# Designing a minibinder against free methionine-R-sulfoxide reductase

The target is free methionine-R-sulfoxide reductase from the Terrabacteria group.

Target sequence: MYNKKGDDMKEKQLDALLENINYEISLLSNMSAFIKQEFKDVSWAGFYLNQDEQLILGPFQGLVACTIIPFDKGVCGACAKNLTTLRVANVHEFSGHIACDSASNSEIVLPIVIDDSLYGVLDLDSTNFNRFQEDDQLMLEKLVNILIKHLKRIKNN

Starting binder, 93 residues: SKIEELSKEELEERIEILEKILKVYKENAKDLPKPFYNQLVFEQERMIKVFKGEMEPDDNVARVIYKKEKNLLKDKGLKEAIEQLKIAFDPFQ

Predicted complex (target, then binder):
């Protein structure tokens, strides 16, 4: 039985958290912390931002990470190149994997597309295998939509 | 929304096409790297649910999915997928 009330709570909590933040870096920083706090068994949560078809490390929670990821490397690069969410049950089996965190065993990466242009990616890692399921993807998509709403809000102000 | 503008017959026709494409993917795309295969199937199943009214479209995801679905209907790739389906239902080819 799916807990729809719990899902609505995360969306409302993030929306409220971001409502009065007027700086891009602060939006991303607090969303990273929110995700790390609210999703169990997530060892790293954060953003890579698109800069001229390279992914540059943005705000995150977790251990130190790669600072630049090309579009032809890693799960983050593949997500950016193909503009599609990737759920990787075992990162060690992923062709082109970049071992930024040797303790990571599974990963989900979502593209953040604003006005048909890649803004960046949201990246979550876990030390568990197969941590990220379809329901996690659906929730994270909703959270990304909330982020996009607030990014557009501060741009228009 | 483009989905809201479709008649019942147009919706049913698109659902049928999407289900045929899903079958072709499951039968012919298993050699893709597993995360790509899983995402391809997941998005196709999601699109079918949205057209059936069983799932709400996500504003940003639905826009991307609808654009992809529309291009498949006009693309040579859709013709290829339909041809593969014809082969699967004709035991003498």
């Amino acid at each position: 039985m799916y807990n729809k009330k719990g899902d609505d709570m995360k969306e409302k909590q993030l929306d409220a958290l971001l409502e009065n933040i007027n700086y891009e870096i602060s939006l991303l920083s607090n969303m990273s912390a929110f995700i790390k706090q609210e999703f169990k068994d997530v060892s790293w949560a954060g953003f890579y931002l698109n800069q001229d078809e390279q992914l540059i490390l943005g705000p995150f929670q977790g251990l130190v990470a790669c600072t630049i990821i090309p579009f032809d490397k890693g799960v983050c690069g593949a997500c950016a190149k193909n503009l599609t969410t990737l759920r990787v049950a075992n990162v060690h089996e992923f062709s082109g994997h970049i071992a930024c965190d040797s303790a990571s065993n599974s990963e989900i990466v979502l593209p953040i597309v604003i006005d048909d242009s890649l803004y960046g990616v949201l990246d979550l890692d876990s030390t568990n295998f197969n941590r990220f399921q379809e329901d996690d993807q659906l929730m994270l998509e909703k959270l990304v939509n909330i982020l996009i709403k607030h990014l557009k809000r501060i741009k228009n102000n | 929304s483009k989905i809201e503008e479709l008649s019942k017959e147009e919706l049913e026709e698109r659902i049928e096409i999407l289900e045929k494409i899903l079958k072709v993917y499951k039968e012919n795309a298993k050699d893709l790297p597993k995360p790509f295969y899983n995402q391809l199937v997941f998005e196709q199943e999601r699109m079918i649910k949205v057209f059936k009214g069983e799932m709400e479209p996500d504003d940003n995801v639905a826009r991307v999915i609808y654009k992809k679905e529309k291009n498949l209907l006009k693309d040579k790739g859709l013709k290829e997928a339909i041809e593969q389906l014809k082969i699967a239902f004709d035991p003498f080819q």

Every structure here is computed, and every verdict on binding is derived from those modelled interfaces; nothing was measured.

## Binder helix 2 at the target's E134 to E141

The first mutant carries F42V. In the starting design, F42 sits on binder helix 2 and packs its aromatic ring against the target's E134, Q137 and L138. The mutation is predicted to impair binding severely, so the starting design remains the parent sequence. The model finds no dependable placement for this mutant, and V42's contacts cannot be read. A likely reason is size: valine is smaller than phenylalanine and has no ring to cover this patch.

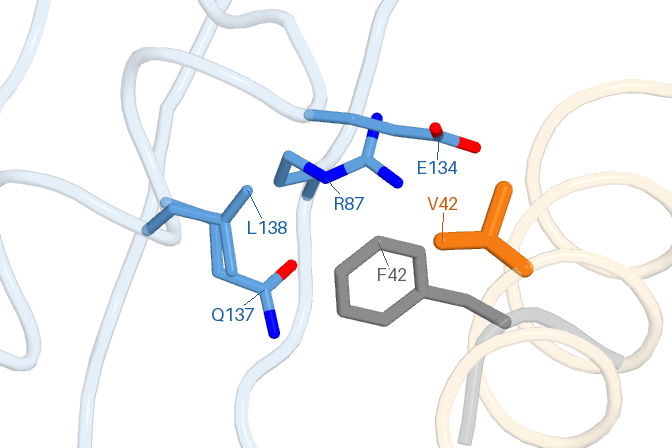
Close-up of F42V, with the variant laid onto the earlier design's pose: the old side chain is gray, the new one orange, and the target's R87, E134, Q137 and L138 blue. Each close-up shows one of several predicted models, with close polar atoms joined by dashes; the text goes by what most predictions agree on, which may be fewer bonds.

R46Y lies one helical turn further along. R46 is positively charged and forms a salt bridge with the target's negatively charged E141. Replacing it with tyrosine is predicted to diminish binding greatly, and the parent sequence stays unchanged. Again the predicted complex is too uncertain to show what Y46 touches. Tyrosine is neutral, so it cannot replace the salt bridge, which probably matters here.

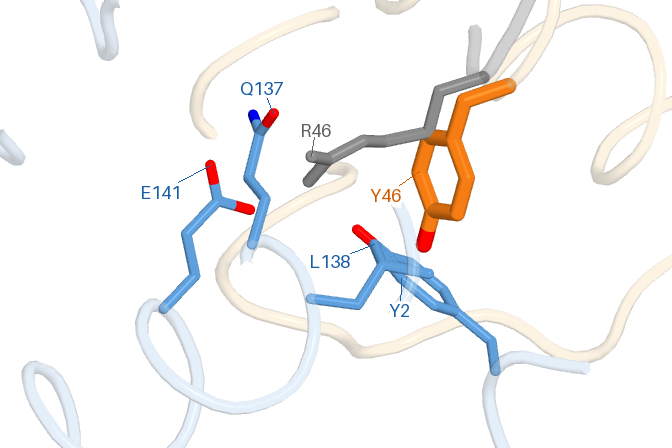
Close-up of R46Y with the target's Y2, Q137, L138 and E141.

## Binder helix 1 and the loop at N145

The next mutation, L11K, swaps a greasy residue for a charged one on binder helix 1. L11 has no steady contact with the target. The mutant is predicted to improve binding, and L11K is carried forward into the parent sequence. K11 makes no steady target contact either, so the contacts do not explain the gain.

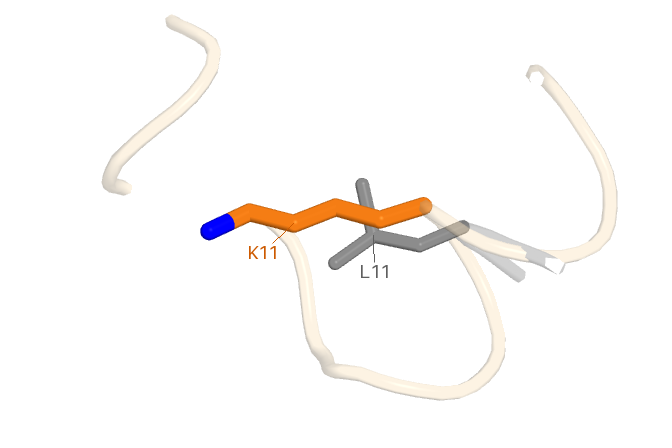
Close-up of L11K, where no target residue is close enough to be drawn.

D58E and D59S are made together where a binder loop runs into helix 3. D58 hydrogen-bonds to the target's N145 but also brings its negative charge near E141; D59 has no steady contact. The pair is predicted to impair binding, and the parent sequence is kept. E58 loses its steady contacts, S59 only grazes E141 and N145, and F92, elsewhere on the binder, now packs against the target's D72. Losing the hydrogen bond to N145 may be part of the cost, though the two mutations cannot be separated.

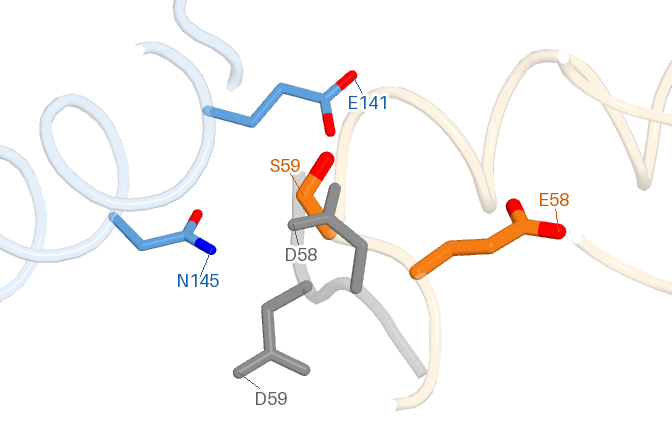
Close-up of D58E and D59S with the target's E141 and N145.

## The target's T84 to F94 and nearby surfaces

P35A and Q39E are both on binder helix 2. P35 packs against the target's V88 and F94, while Q39 rests on T84 and T85. Together they are predicted to diminish binding strongly, so neither is kept. The modelled pose is unreliable, leaving the new contacts unknown. Alanine offers less surface to V88 and F94, and glutamate brings a negative charge to a place held by a neutral side chain; either change could contribute.

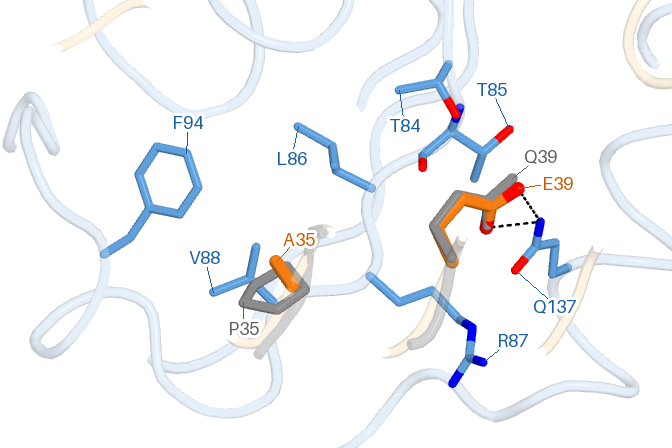
Close-up of P35A and Q39E with the target's T84, T85, L86, R87, V88, F94 and Q137.

K68M and F92I pair a change on helix 3 with one on helix 4. K68 makes only slight contact with the target's N82, and F92 has no steady contact. This mutant is predicted to impair binding by a wide margin, and the parent sequence stands. The binder shifts in the model: M68 has no steady contact, I92 brushes K81 and S95, and D58 loses its hydrogen bond to N145. That lost polar link may contribute, but the blame cannot be assigned to either mutation.

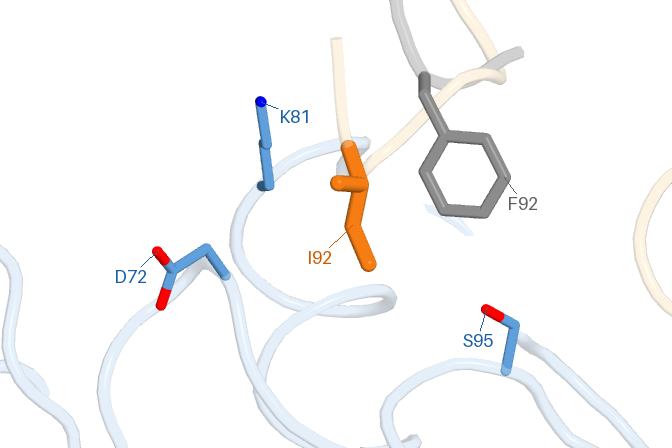
Close-up of F92I, with the old binder laid onto the new pose, and the target's D72, K81 and S95.

Q39L tests position 39 alone. The parent's Q39 packs against the target's T84 and T85, and leucine is of similar size but nonpolar. Binding is predicted to fall sharply, and Q39 is retained. No trustworthy pose emerges from which to read L39's contacts. Leucine cannot hydrogen-bond through its side chain, which probably suits these polar threonines less well.

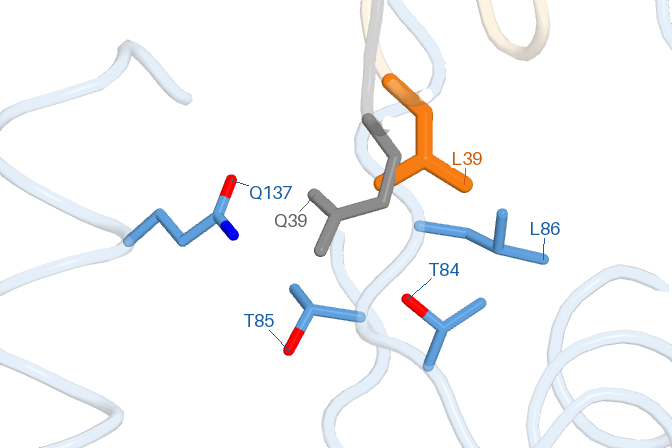
Close-up of Q39L with the target's T84, T85, L86 and Q137.

F36M and D58N come together. F36, on helix 2, packs against the target's L86 and F94; D58 hydrogen-bonds to N145 with its negative charge close to E141. The double mutant is predicted to boost binding, and both mutations join the parent sequence. The binder shifts, M36 packs against N82, and N58 keeps the hydrogen bond to N145. The binder's E43 also no longer sits close to E141. Removing the negative charge at 58 plausibly eases repulsion from E141, but the share due to F36M is unknown.

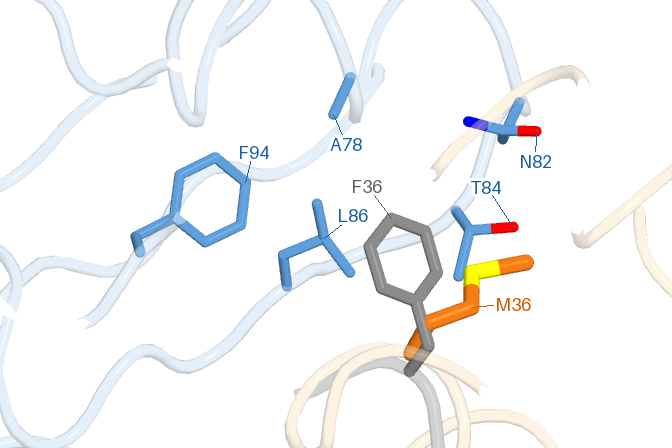
Close-up of F36M with the target's A78, N82, T84, L86 and F94.

## Binder helices 2 and 3 around L83, T84 and E141

K68E reverses a charge on helix 3. In the current parent, K68 hydrogen-bonds to the backbone of the target's L83 and to T84. The mutation is predicted to impair binding severely, so K68 stays. E68 has no steady contact, and the pose shifts: V64 leaves V113, E43 returns close to E141, N58 hydrogen-bonds to E141, and F89 packs against N82. The loss of K68's hydrogen bonds is a likely part of the cost.

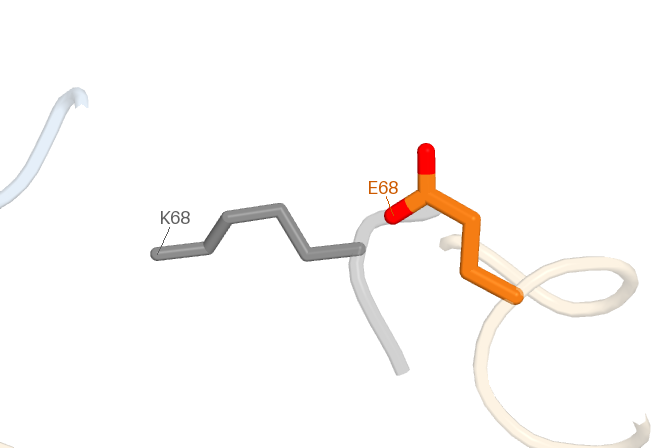
Close-up of K68E, with the old binder laid onto the new pose and no target residue close enough to be drawn.

K76L places a greasy side chain further along helix 3, where K76 has no steady target contact. This mutant is predicted to improve binding greatly, and K76L enters the parent sequence. L76 does not touch the target steadily either, so the contacts leave this large gain unexplained.

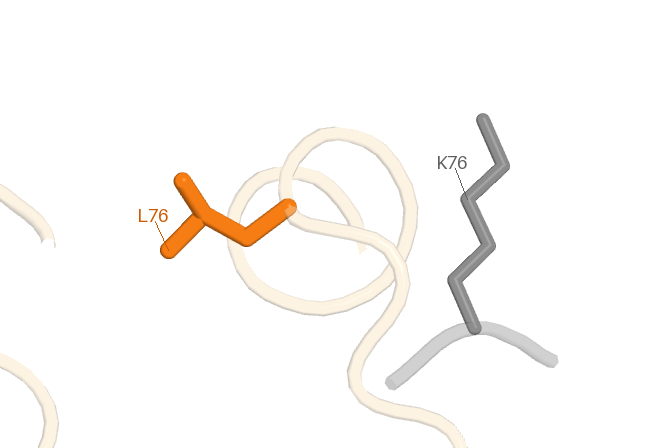
Close-up of K76L, with the old binder laid onto the new pose and no target residue close enough to be drawn.

E43N removes a negative charge from helix 2, where E43 just grazes the target's T84 and T85. Binding is predicted to stay about the same, and the parent sequence is retained. N43 has no steady contact. Nearby, K68 packs against N82 but loses its hydrogen bond to T84, and M55 leaves L138. With so little contact at 43 to begin with, a small effect is unsurprising.

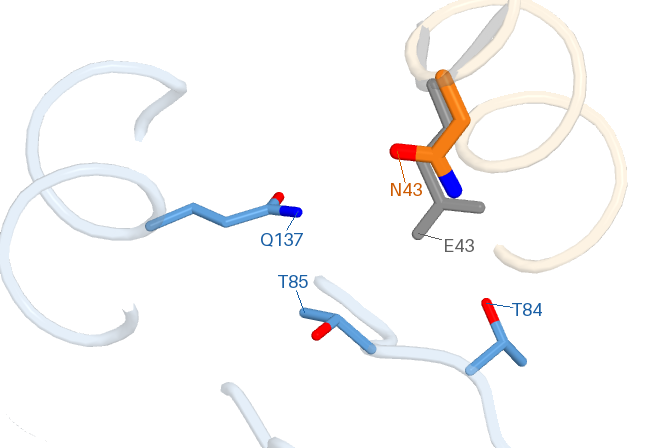
Close-up of E43N with the target's T84, T85 and Q137.

R46L returns to the salt bridge between the binder's R46 and the target's E141, this time with a nonpolar replacement. The mutant is predicted to diminish binding greatly, and R46 is kept. Its pose is too uncertain to give contacts for L46. Like tyrosine, leucine lacks the positive charge that pairs with E141, the likeliest common reason.

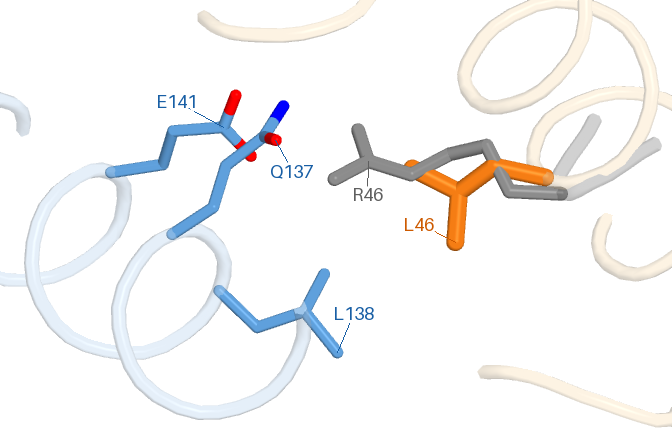
Close-up of R46L with the target's Q137, L138 and E141.

K68T puts a shorter, neutral but still polar residue where K68 packs against the target's L83 and T84 and hydrogen-bonds to T84. Predicted binding hardly changes, and the mutation is not carried forward. T68 hydrogen-bonds to the backbone of N82 and L83, while E43 hydrogen-bonds to Q137 and again lies close to E141. Threonine's ability to keep polar contact here may explain why it is tolerated.

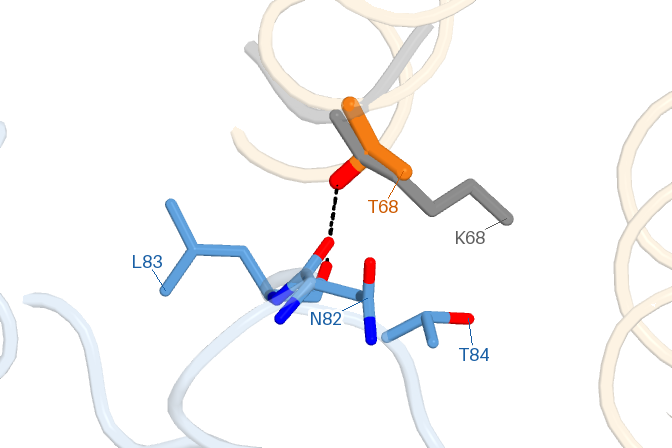
Close-up of K68T with the target's N82, L83 and T84.

## Binder helix 3 at N145 and D116

N60Q and N71K are both on helix 3. N60 packs against and hydrogen-bonds to the target's N145; N71 has no steady contact. Together they are predicted to leave binding about level, and the parent sequence remains. Q60 still packs against N145, adds I148, and hydrogen-bonds to the backbone of V113. K71 touches nothing steadily, and E43 comes close to E141. Glutamine is also polar, so its new hydrogen bond may offset the lost one.

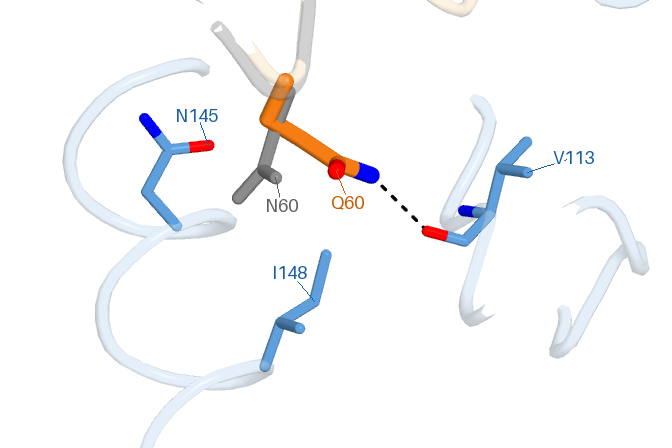
Close-up of N60Q with the target's V113, N145 and I148.

K67R keeps the positive charge at a helix 3 position where K67 packs against the target's L83. The mutant is predicted to bind about as well as its parent, and K67 stays. R67 moves to D116, packing against it and hydrogen-bonding to its backbone; E43 hydrogen-bonds to Q137 but sits near the like-charged E141. The contact at L83 seems to be exchanged for those at D116 with little net effect.

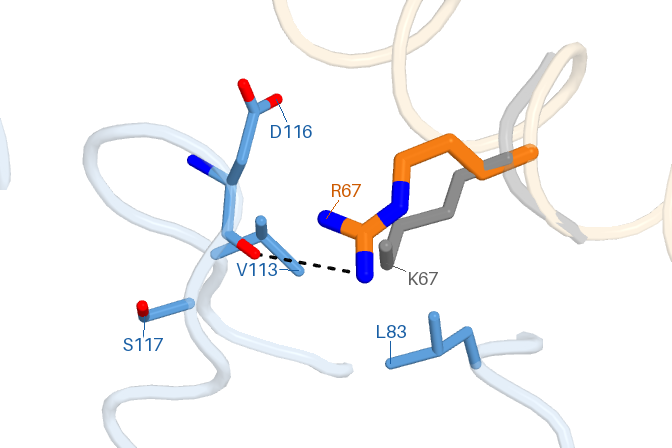
Close-up of K67R with the target's L83, V113, D116 and S117.

E43S and K67L combine two positions already seen. E43 skims the target's T84 and T85, and K67 packs against L83. No clear change in binding is predicted, so neither mutation is adopted. S43 has no steady contact, L67 packs against D116, and the binder's R63 forms a salt bridge with D116. That new charge pair may compensate for the contacts given up, though the two mutations are not separated.

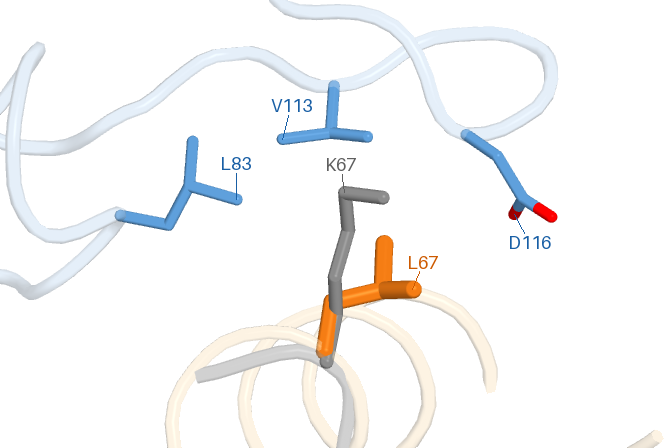
Close-up of K67L with the target's L83, V113 and D116.

The best design is therefore the parent sequence carrying L11K, F36M, D58N and K76L. It is predicted to bind far better than the starting design.

Final binder: SKIEELSKEEKEERIEILEKILKVYKENAKDLPKPMYNQLVFEQERMIKVFKGEMEPNDNVARVIYKKEKNLLKDLGLKEAIEQLKIAFDPFQ

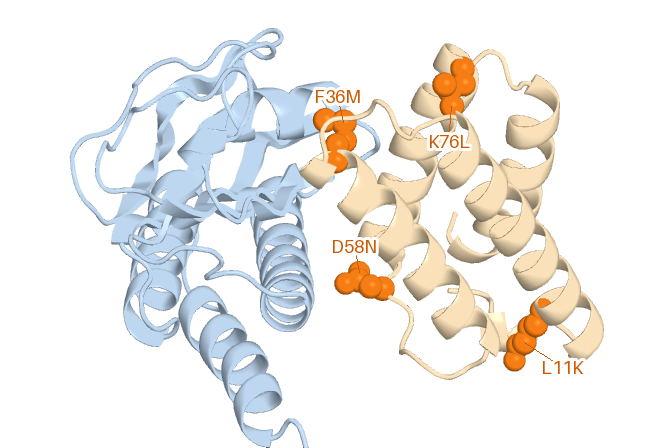
The whole final complex, with the target pale blue, the binder pale orange, and the side chains that differ from the start shown as orange spheres.

## What this target wants from a binder

The predictions favor a helix 2 that keeps three features: a large aromatic at 42 against the target's E134 and Q137, a positive charge at 46 for E141, and a neutral polar glutamine at 39 beside T85 and Q137. Valine at 42, tyrosine or leucine at 46, and leucine at 39 are all best avoided. Glutamate at 39 also looks poor, though it was tried only with P35A, so proline's own value against V88 and F94 remains unsettled.

Near N145, a polar side chain at 58 that keeps the hydrogen bond without adding negative charge near E141 looks favorable. Asparagine does this, but its gain came alongside F36M. At 60, asparagine and glutamine both seem acceptable.

On helix 3, position 68 favors a side chain that can hydrogen-bond around L83 and T84: lysine and threonine fare alike, and glutamate should be avoided. Methionine there is doubtful, having been tried only with F92I. Positions 43 and 67 appear tolerant. Finally, L11K and K76L are predicted to help without steady target contact, so residues away from the interface deserve testing too, even when the contacts offer no reason.